Mutating a minibinder against a Clostridioides amidase

The target was an N-acetylmuramoyl-L-alanine amidase from Clostridioides.

Target sequence: MKICITVGHSILKSGACTSANGVVNEYQYNKSLAPVLADTFRKEGHKADVIICPEKQFKTKSEEKSYKIPKVNSGGYDLLIELHLNSSGVGAFGTEVFYYSEKGKEYAQRVVDKLSKPFIRKKGDKEVGNRGVKLDKSLYILNSSKPTAILIESFFCDNKEDYEKAKKLGHEGIAKLIVEGVLNKNINNEGVKQMYKHTIIYDGEVDKLPATVVG

Starting binder: QRFAGMSPREQLLALIREYDRARRAEPRDEEGEDEALAQMNRLLQEAGDMALFFIYNRFMKAVEAEER

Co-folded model of the target and the binder:
């Protein structure tokens, strides 16, 4: 497969980040996750590109769409994965995946079932944290993209327990679960590391690691 | 500073009102919207208070839902 990985949101010319915030910044977390995810797909014999909006170049957040969509639609990708973190302001937790098409639903279901596992909590006799798949035709990255597309809300950036679980796994563990869901198989990603600062990333610099993931 | 004597929570609520006013303006005041967003980002980062992040995130979720 040829996979496109996009990072949700950006840093505008003013310095404003357009993402959610909490114990971790959504954009900064996914900016550092994306190259690890791409490498994990490549280790499994797939092609993967990462698209990150250029920092401090856009005047408004509407330019994020104008930047990403043409590149996604011209790249000949089989699957688009956009990375997000959720937020609620009320302590919600767990994983959900958004889709547009029936083919996208198949990918979304497998990803949410794999990726939610570390975020499951018991509430009495129930297990809670797999928030399921959601059809959403209003999200531009799903409705304007030519490839089959999913949008992953990996966990809630304003839930401390969720972030502690994600930190325990590391980017490698999160990437493993996403790739297992997409490919519908178990994988071994030992030795995957962030060695891809020379990977094709339009205008966004992968080597700008977020030293400021705590807000 | 125009926020002198205000708590971080009071400052955040004032910036939320500025942001909401800018996005509802006709024509839309994109520069004012962006400036309010930048100031909210700085306030949230400097304060480091989860209660402020909760207020901010609830507001921004509501904006997303309204703009659909």
């Amino acid at each position: 497969m040829k996979i496109c990985i996009t990072v949700g949101h950006s840093i505008l010319k003013s310095g404003a980040c357009t993402s959610a915030n909490g114990v971790v910044n959504e954009y900064q977390y996914n900016k550092s996750l994306a190259p690890v995810l791409a490498d994990t797909f490549r280790k499994e014999g797939h092609k993967a590109d990462v698209i990150i909006c250029p920092e401090k170049q856009f005047k408004t957040k509407s330019e994020e769409k104008s930047y990403k969509i043409p590149k996604v639609n011209s790249g000949g990708y089989d699957l688009l994965i956009e990375l997000h973190l959720n937020s609620s302001g009320v302590g919600a937790f767990g994983t959900e995946v958004f889709y547009y098409s029936e083919k996208g639903k198949e990918y979304a279901q497998r990803v949410v079932d794999k990726l939610s596992k570390p975020f499951i909590r018991k509430k009495g006799d129930k297990e809670v944290g797999n928030r399921g798949v959601k059809l959403d035709k209003s999200l531009y990255i799903l409705n304007s993209s030519k490839p089959t597309a999913i949008l992953i809300e990996s966990f809630f950036c304003d839930n401390k327990e969720d972030y502690e679980k994600a930190k325990k796994l590391g980017h490698e563990g999160i990437a493993k679960l996403i790739v297992e869901g997409v490919l519908n198989k178990n994988i071994n990603n030992e030795g995957v590391k962030q060695m891809y600062k020379h990977t094709i990333i339009y205008d966004g610099e992968v080597d700008k690691l977020p030293a400021t993931v705590v807000g | 500073q125009r926020f002198a004597g205000m708590s971080p929570r009071e400052q955040l609520l004032a910036l939320i009102r500025e942001y909401d006013r800018a996005r509802r303006a006709e024509p839309r005041d994109e520069e004012g919207e962006d400036e309010a967003l930048a100031q909210m980002n700085r306030l949230l980062q400097e304060a480091g208070d989860m209660a402020l992040f909760f207020i901010y995130n609830r507001f921004m979720k509501a904006v997303e839902a309204e703009e659909r």

All structures and binding outcomes here came from computational prediction, not measurement.

Step 1. N41->M + K61->L changed helices 2 and 3 of the starting binder, the first template, which had no reliable pose from which to read contacts. With these mutations, the target was predicted to find the binder a looser partner. The variant could not be placed reliably either, leaving the decline unexplained, and the template stayed.

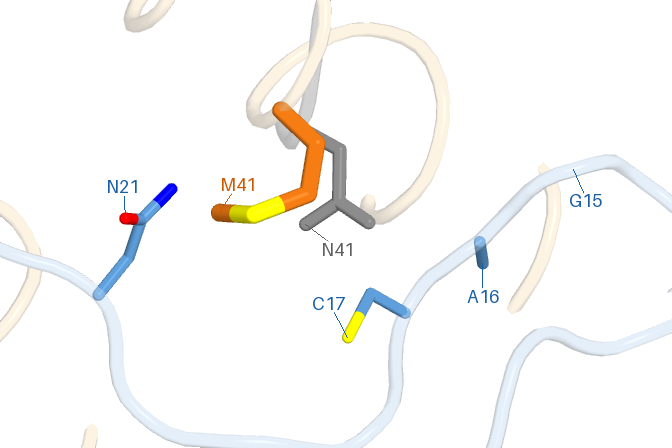
N41->M near target G15, A16, C17 and N21, with the old side chain gray, the new one orange and target residues blue. In every panel, a dashed line is a polar contact in that particular model; the text goes by what most predictions agree on, which may be fewer bonds.

Step 2. F53->R replaced a helix 3 phenylalanine whose contacts were likewise unknown. The variant outperformed the template in predicted binding and took its place. R53 lay against target loop residues N21 and G22 and hydrogen-bonded to the G22 backbone. Arginine offers hydrogen-bond donors that phenylalanine lacks, which probably helped anchor the binder.

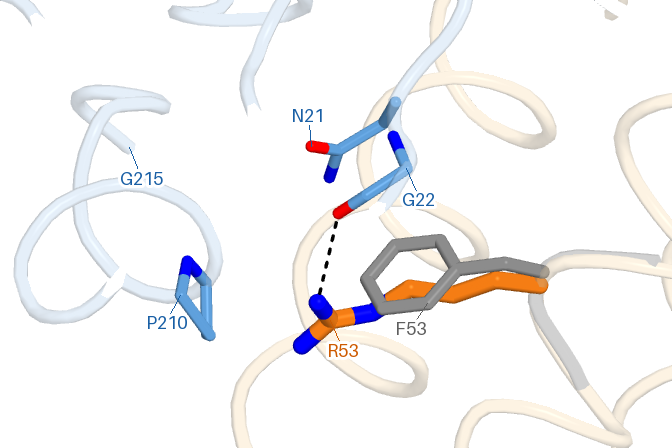
F53->R beside target N21 and G22.

Step 3. A51->P + F54->H altered helix 3, where A51 had no consistent contact and F54 rested on target G89 and D158. Once both were introduced, the design became a tighter binder in the model, and the new template. P51 made no lasting contact, and H54 kept the same partners. Binder M50 gained contact with target D158, R53 hydrogen-bonded to target N21, and R58 traded packing on target V90 for a hydrogen bond to the G89 backbone. Histidine may have suited the acidic D158 better, but neither mutation was tested alone.

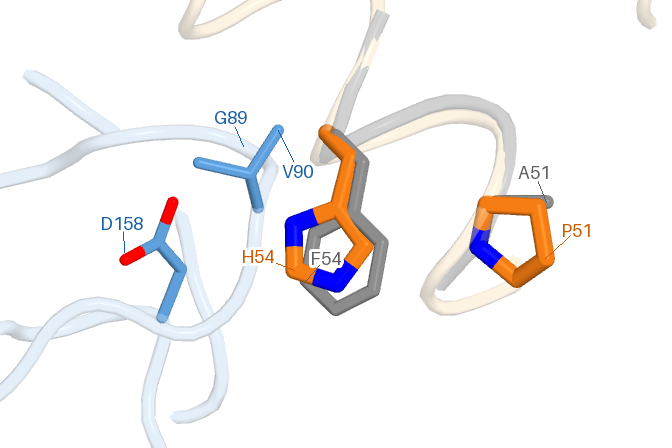
A51->P + F54->H with target G89, V90 and D158.

Step 4. E64->D shortened a helix 3 side chain that only grazed target H9. It pushed predicted binding sharply downward and was set aside. The binder lost its well-defined pose, a larger effect than so slight a contact could explain.

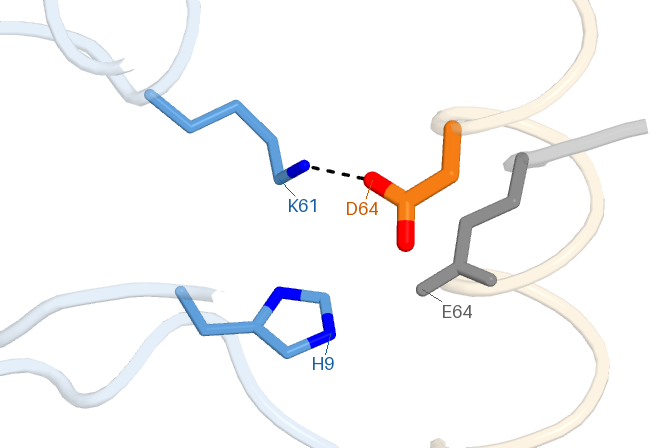
E64->D near target H9 and K61.

Step 5. A65->R + E67->A changed two helix 3 residues with no regular target partner. This variant was predicted to bind far worse and was dropped. Neither new residue engaged the target, although binder N41 gained packing against target A16. The contacts did not account for the loss.

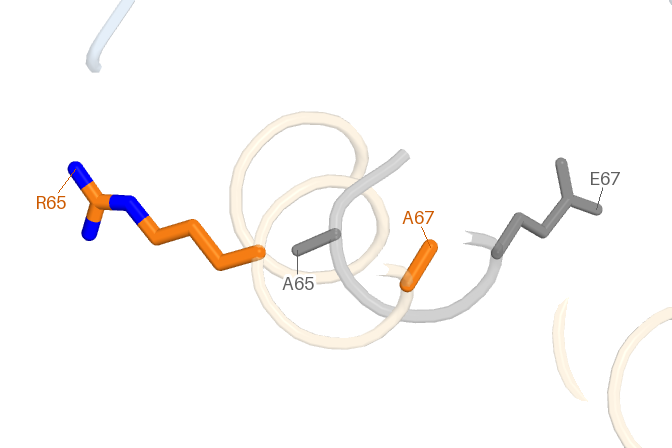
A65->R + E67->A, with no target residue close enough to draw.

Step 6. A14->I enlarged a helix 1 residue that made no persistent target contact. The target was expected to find this binder an essentially unchanged partner, and the template stayed. I14 also lacked a partner, suggesting that the position lay outside the interface.

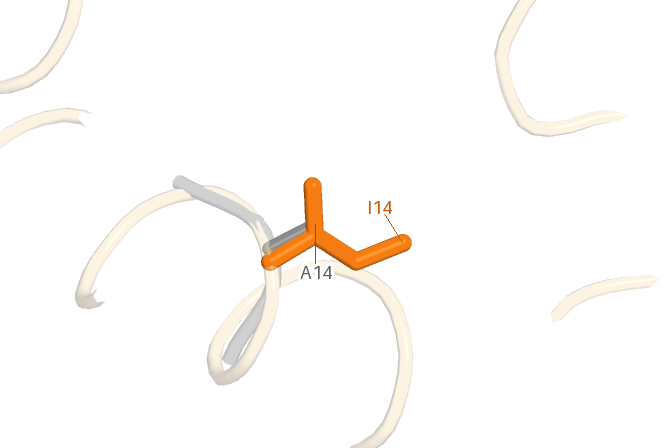
A14->I, with no target residue near enough to show.

Step 7. R53->A removed the helix 3 side chain that hydrogen-bonded to target N21 and the G22 backbone. The template remained by far the better predicted binder. The variant had no dependable pose, probably because a methyl group could supply neither bond.

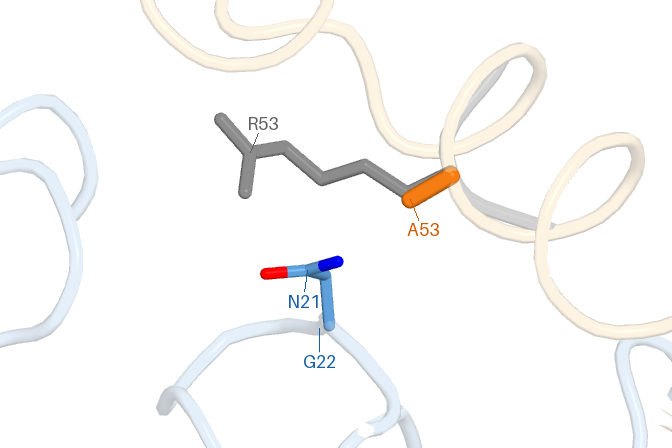
R53->A beside target N21 and G22.

Step 8. D34->H replaced a helix 2 aspartate that hydrogen-bonded to target S14. With histidine in place, the design became a weaker binder in the model and was not kept. H34 lay against target K59 and T60 and bonded to the K59 backbone, while binder E30 lost contact with T60. The new contacts apparently did not repay the loss of the serine bond.

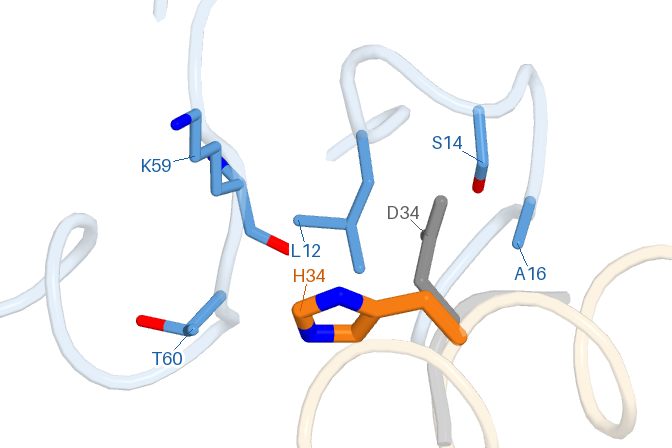
D34->H among target L12, S14, A16, K59 and T60.

Step 9. R53->S put a small polar residue in place of the arginine bonded to target N21 and G22. It drove computed binding steeply downward, and arginine was retained. No convincing pose emerged. Polarity alone seemed insufficient, as serine was probably too short to reach the loop.

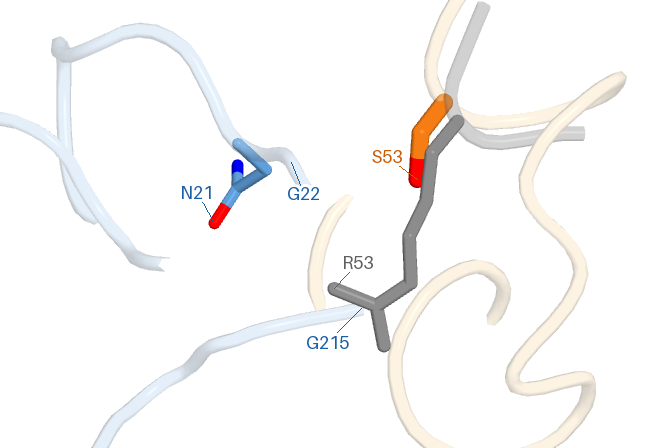
R53->S near target N21 and G22.

Step 10. L37->K changed a helix 2 leucine that nestled against target A16 and T18. This variant was predicted to bind much worse and was discarded. It had no settled position on the target. Leucine likely matched the methyl groups of these two residues, whereas a charged lysine would be costly to shield from water.

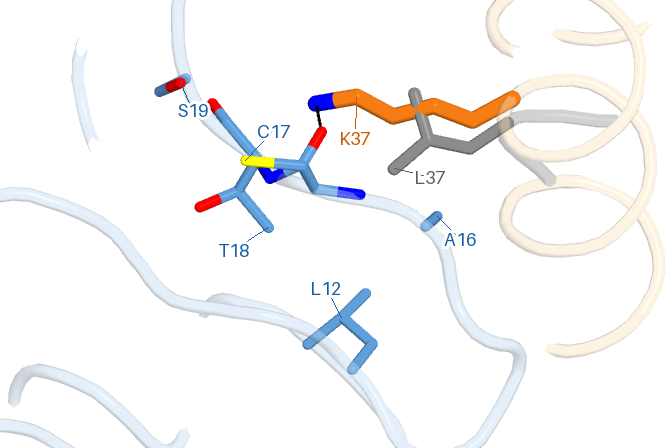
L37->K facing target L12, A16, C17, T18 and S19.

Step 11. A38->V + N41->Q + E64->D spanned helices 2 and 3. A38 had brushed target S14 and A16, N41 had hydrogen-bonded to the target C17 backbone, and E64 had grazed target H9. The target was predicted to find the result a far looser partner, so the template stood. The pose became uncertain. Larger residues at 38 and 41 may have crowded the target loop, but E64->D alone had already caused a large decline in this template.

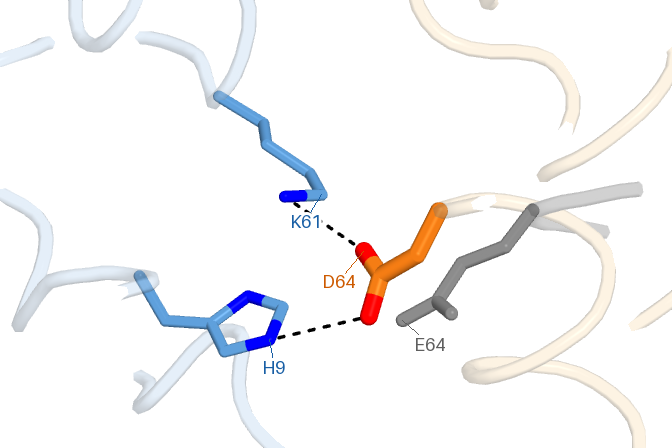
E64->D from the triple mutant, near target H9 and K61.

Step 12. E31->D + Y56->F + E64->D also spanned helices 2 and 3. E31 had no stable contact, Y56 lightly touched target C17, S19 and N21, and E64 grazed target H9. The variant far outperformed the template in predicted binding and replaced it. D31 and D64 formed salt bridges with target K59 and K61, respectively, while F56 still brushed C17 and S19. Binder R28 and E33 gained packing against target T60, and E30 against target K59. Binder N57 and R58 lost their respective hydrogen bonds to target D158 and G89. Pairing acids with both lysines plausibly helped, but no single mutation could be credited. Given step 4, the effect of D64 evidently depended on its companions.

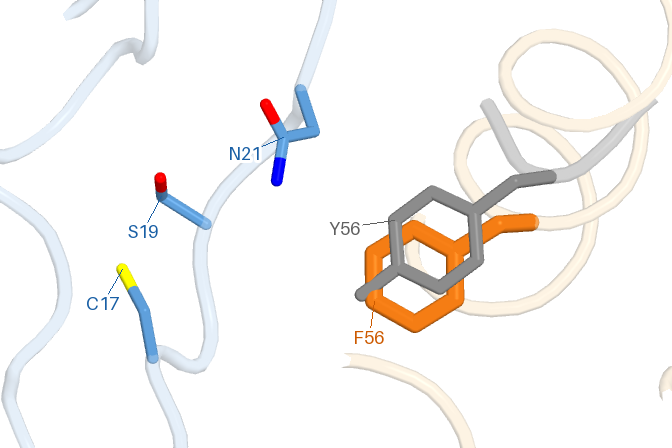
Y56->F beside target C17, S19 and N21.

Step 13. L37->Q + L44->P + E67->M changed two helix 2 leucines and a helix 3 glutamate. L37 had rested on target A16 and T18, while L44 had skimmed target N21, and E67 target K61 and S62. Once mutated, the design became a much weaker predicted binder and was rejected. It could not be placed with confidence. Glutamine may have spoiled the nonpolar contact at 37, and proline may have disrupted the helix, but their effects were not separated.

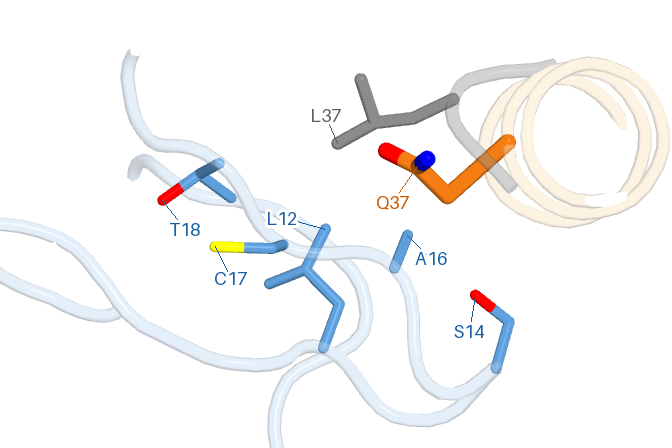
L37->Q, with the variant laid onto the template's pose, near target A16, C17 and T18.

Step 14. A38->V + R53->F + H54->R altered helices 2 and 3. A38 had brushed target S14 and A16, R53 had packed against and hydrogen-bonded to target N21, and H54 had lain on target G89 and D158. Together they pushed modelled binding far downward, and the template stayed. No reliable pose remained. Losing R53 was a likely cause, given steps 2, 7 and 9, though the other mutations could have contributed.

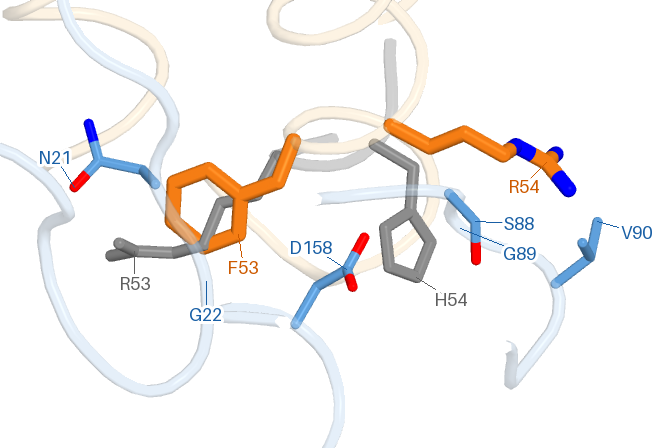
R53->F + H54->R near target N21, G22, G89 and D158.

Step 15. A38->F + N41->F + M50->Q again involved helices 2 and 3. A38 had just reached target S14 and A16, N41 had touched target A16 and bonded to the C17 backbone, and M50 had sat against target G22, V23 and D158. This variant was expected to bind far worse and was not adopted. Its placement was unresolved. Two aromatic rings may have been too bulky for the target loop, and phenylalanine could not reproduce the asparagine's hydrogen bond. Glutamine may also have packed less well than methionine.

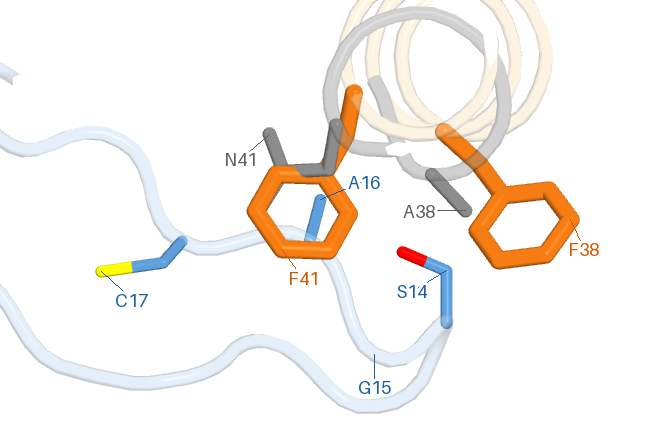
A38->F + N41->F along target S14, G15, A16 and C17.

Step 16. D34->Q replaced the helix 2 aspartate that lay against target S14 and hydrogen-bonded to both its side chain and its backbone. The target was predicted to find this binder a looser partner, so aspartate stayed. Q34 kept the backbone bond and touched target S14 and K59, but lost the side-chain bond. As with histidine, the result suggested that a short carboxylate better suited the serine hydroxyl.

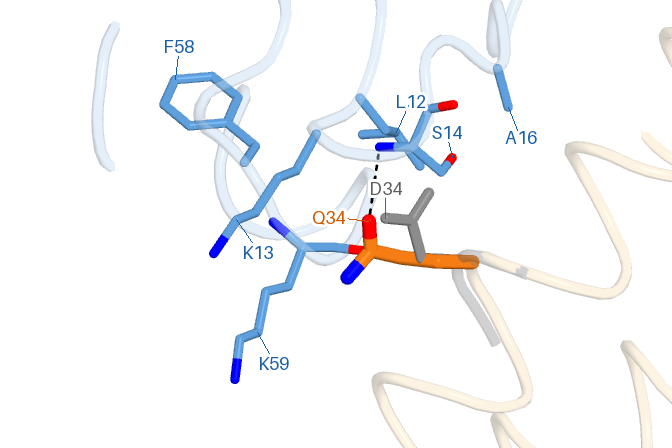
D34->Q near target K13, S14 and K59.

Step 17. E33->M changed a helix 2 glutamate that rested against target T60. The template remained much the better predicted binder. M33 held no steady contact, binder R28 lost its packing on T60, and binder M60 lost contact with target K61. Glutamate may have steadied this edge of the interface, where its charge complemented the target's lysines.

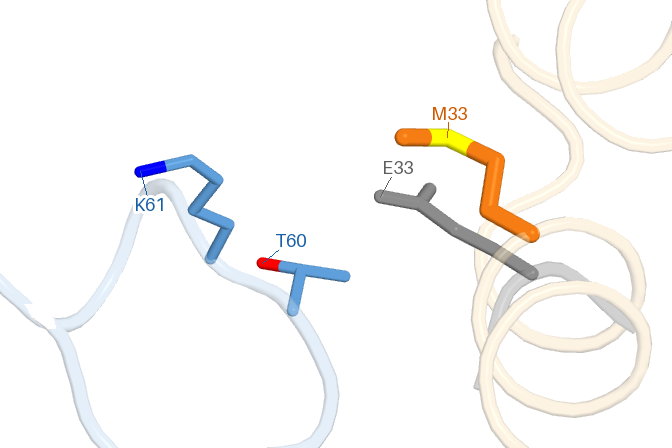
E33->M beside target T60 and K61.

The best design was the template from step 12, carrying E31->D + A51->P + F53->R + F54->H + Y56->F + E64->D. It had a confidently modelled interface and was predicted to bind far better than the starting binder.

Final binder: QRFAGMSPREQLLALIREYDRARRAEPRDEDGEDEALAQMNRLLQEAGDMPLRHIFNRFMKAVDAEER

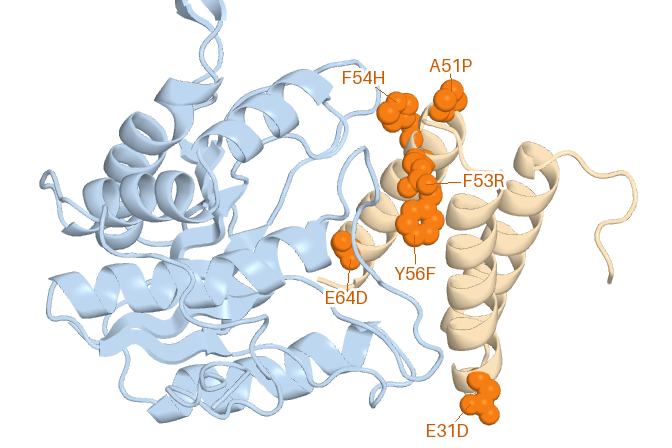
The final complex, with the target pale blue, the binder pale orange and side chains that differ from the start as orange spheres.

The predictions favored a binder that met the target's loops with helices 2 and 3. Single mutations supported a long hydrogen-bond donor, arginine, at binder position 53 for target N21, a nonpolar leucine at 37 for target A16 and T18, aspartate at 34 for target S14, and glutamate at 33 for target T60. Aspartates at 31 and 64, facing target K59 and K61, were favored in combination with binder F56, as was H54 in combination with P51. Binder N41, M50, N57, K61 and R68 added packing or polar bonds, although none was tested alone. The predictions disfavored small or aromatic residues at 53, lysine at 37, larger residues at 34, methionine at 33 and E64->D by itself. Combinations that put bulk at 38 and 41 or proline in helix 2 also fared poorly, as did A65->R + E67->A despite having no steady contact with the target.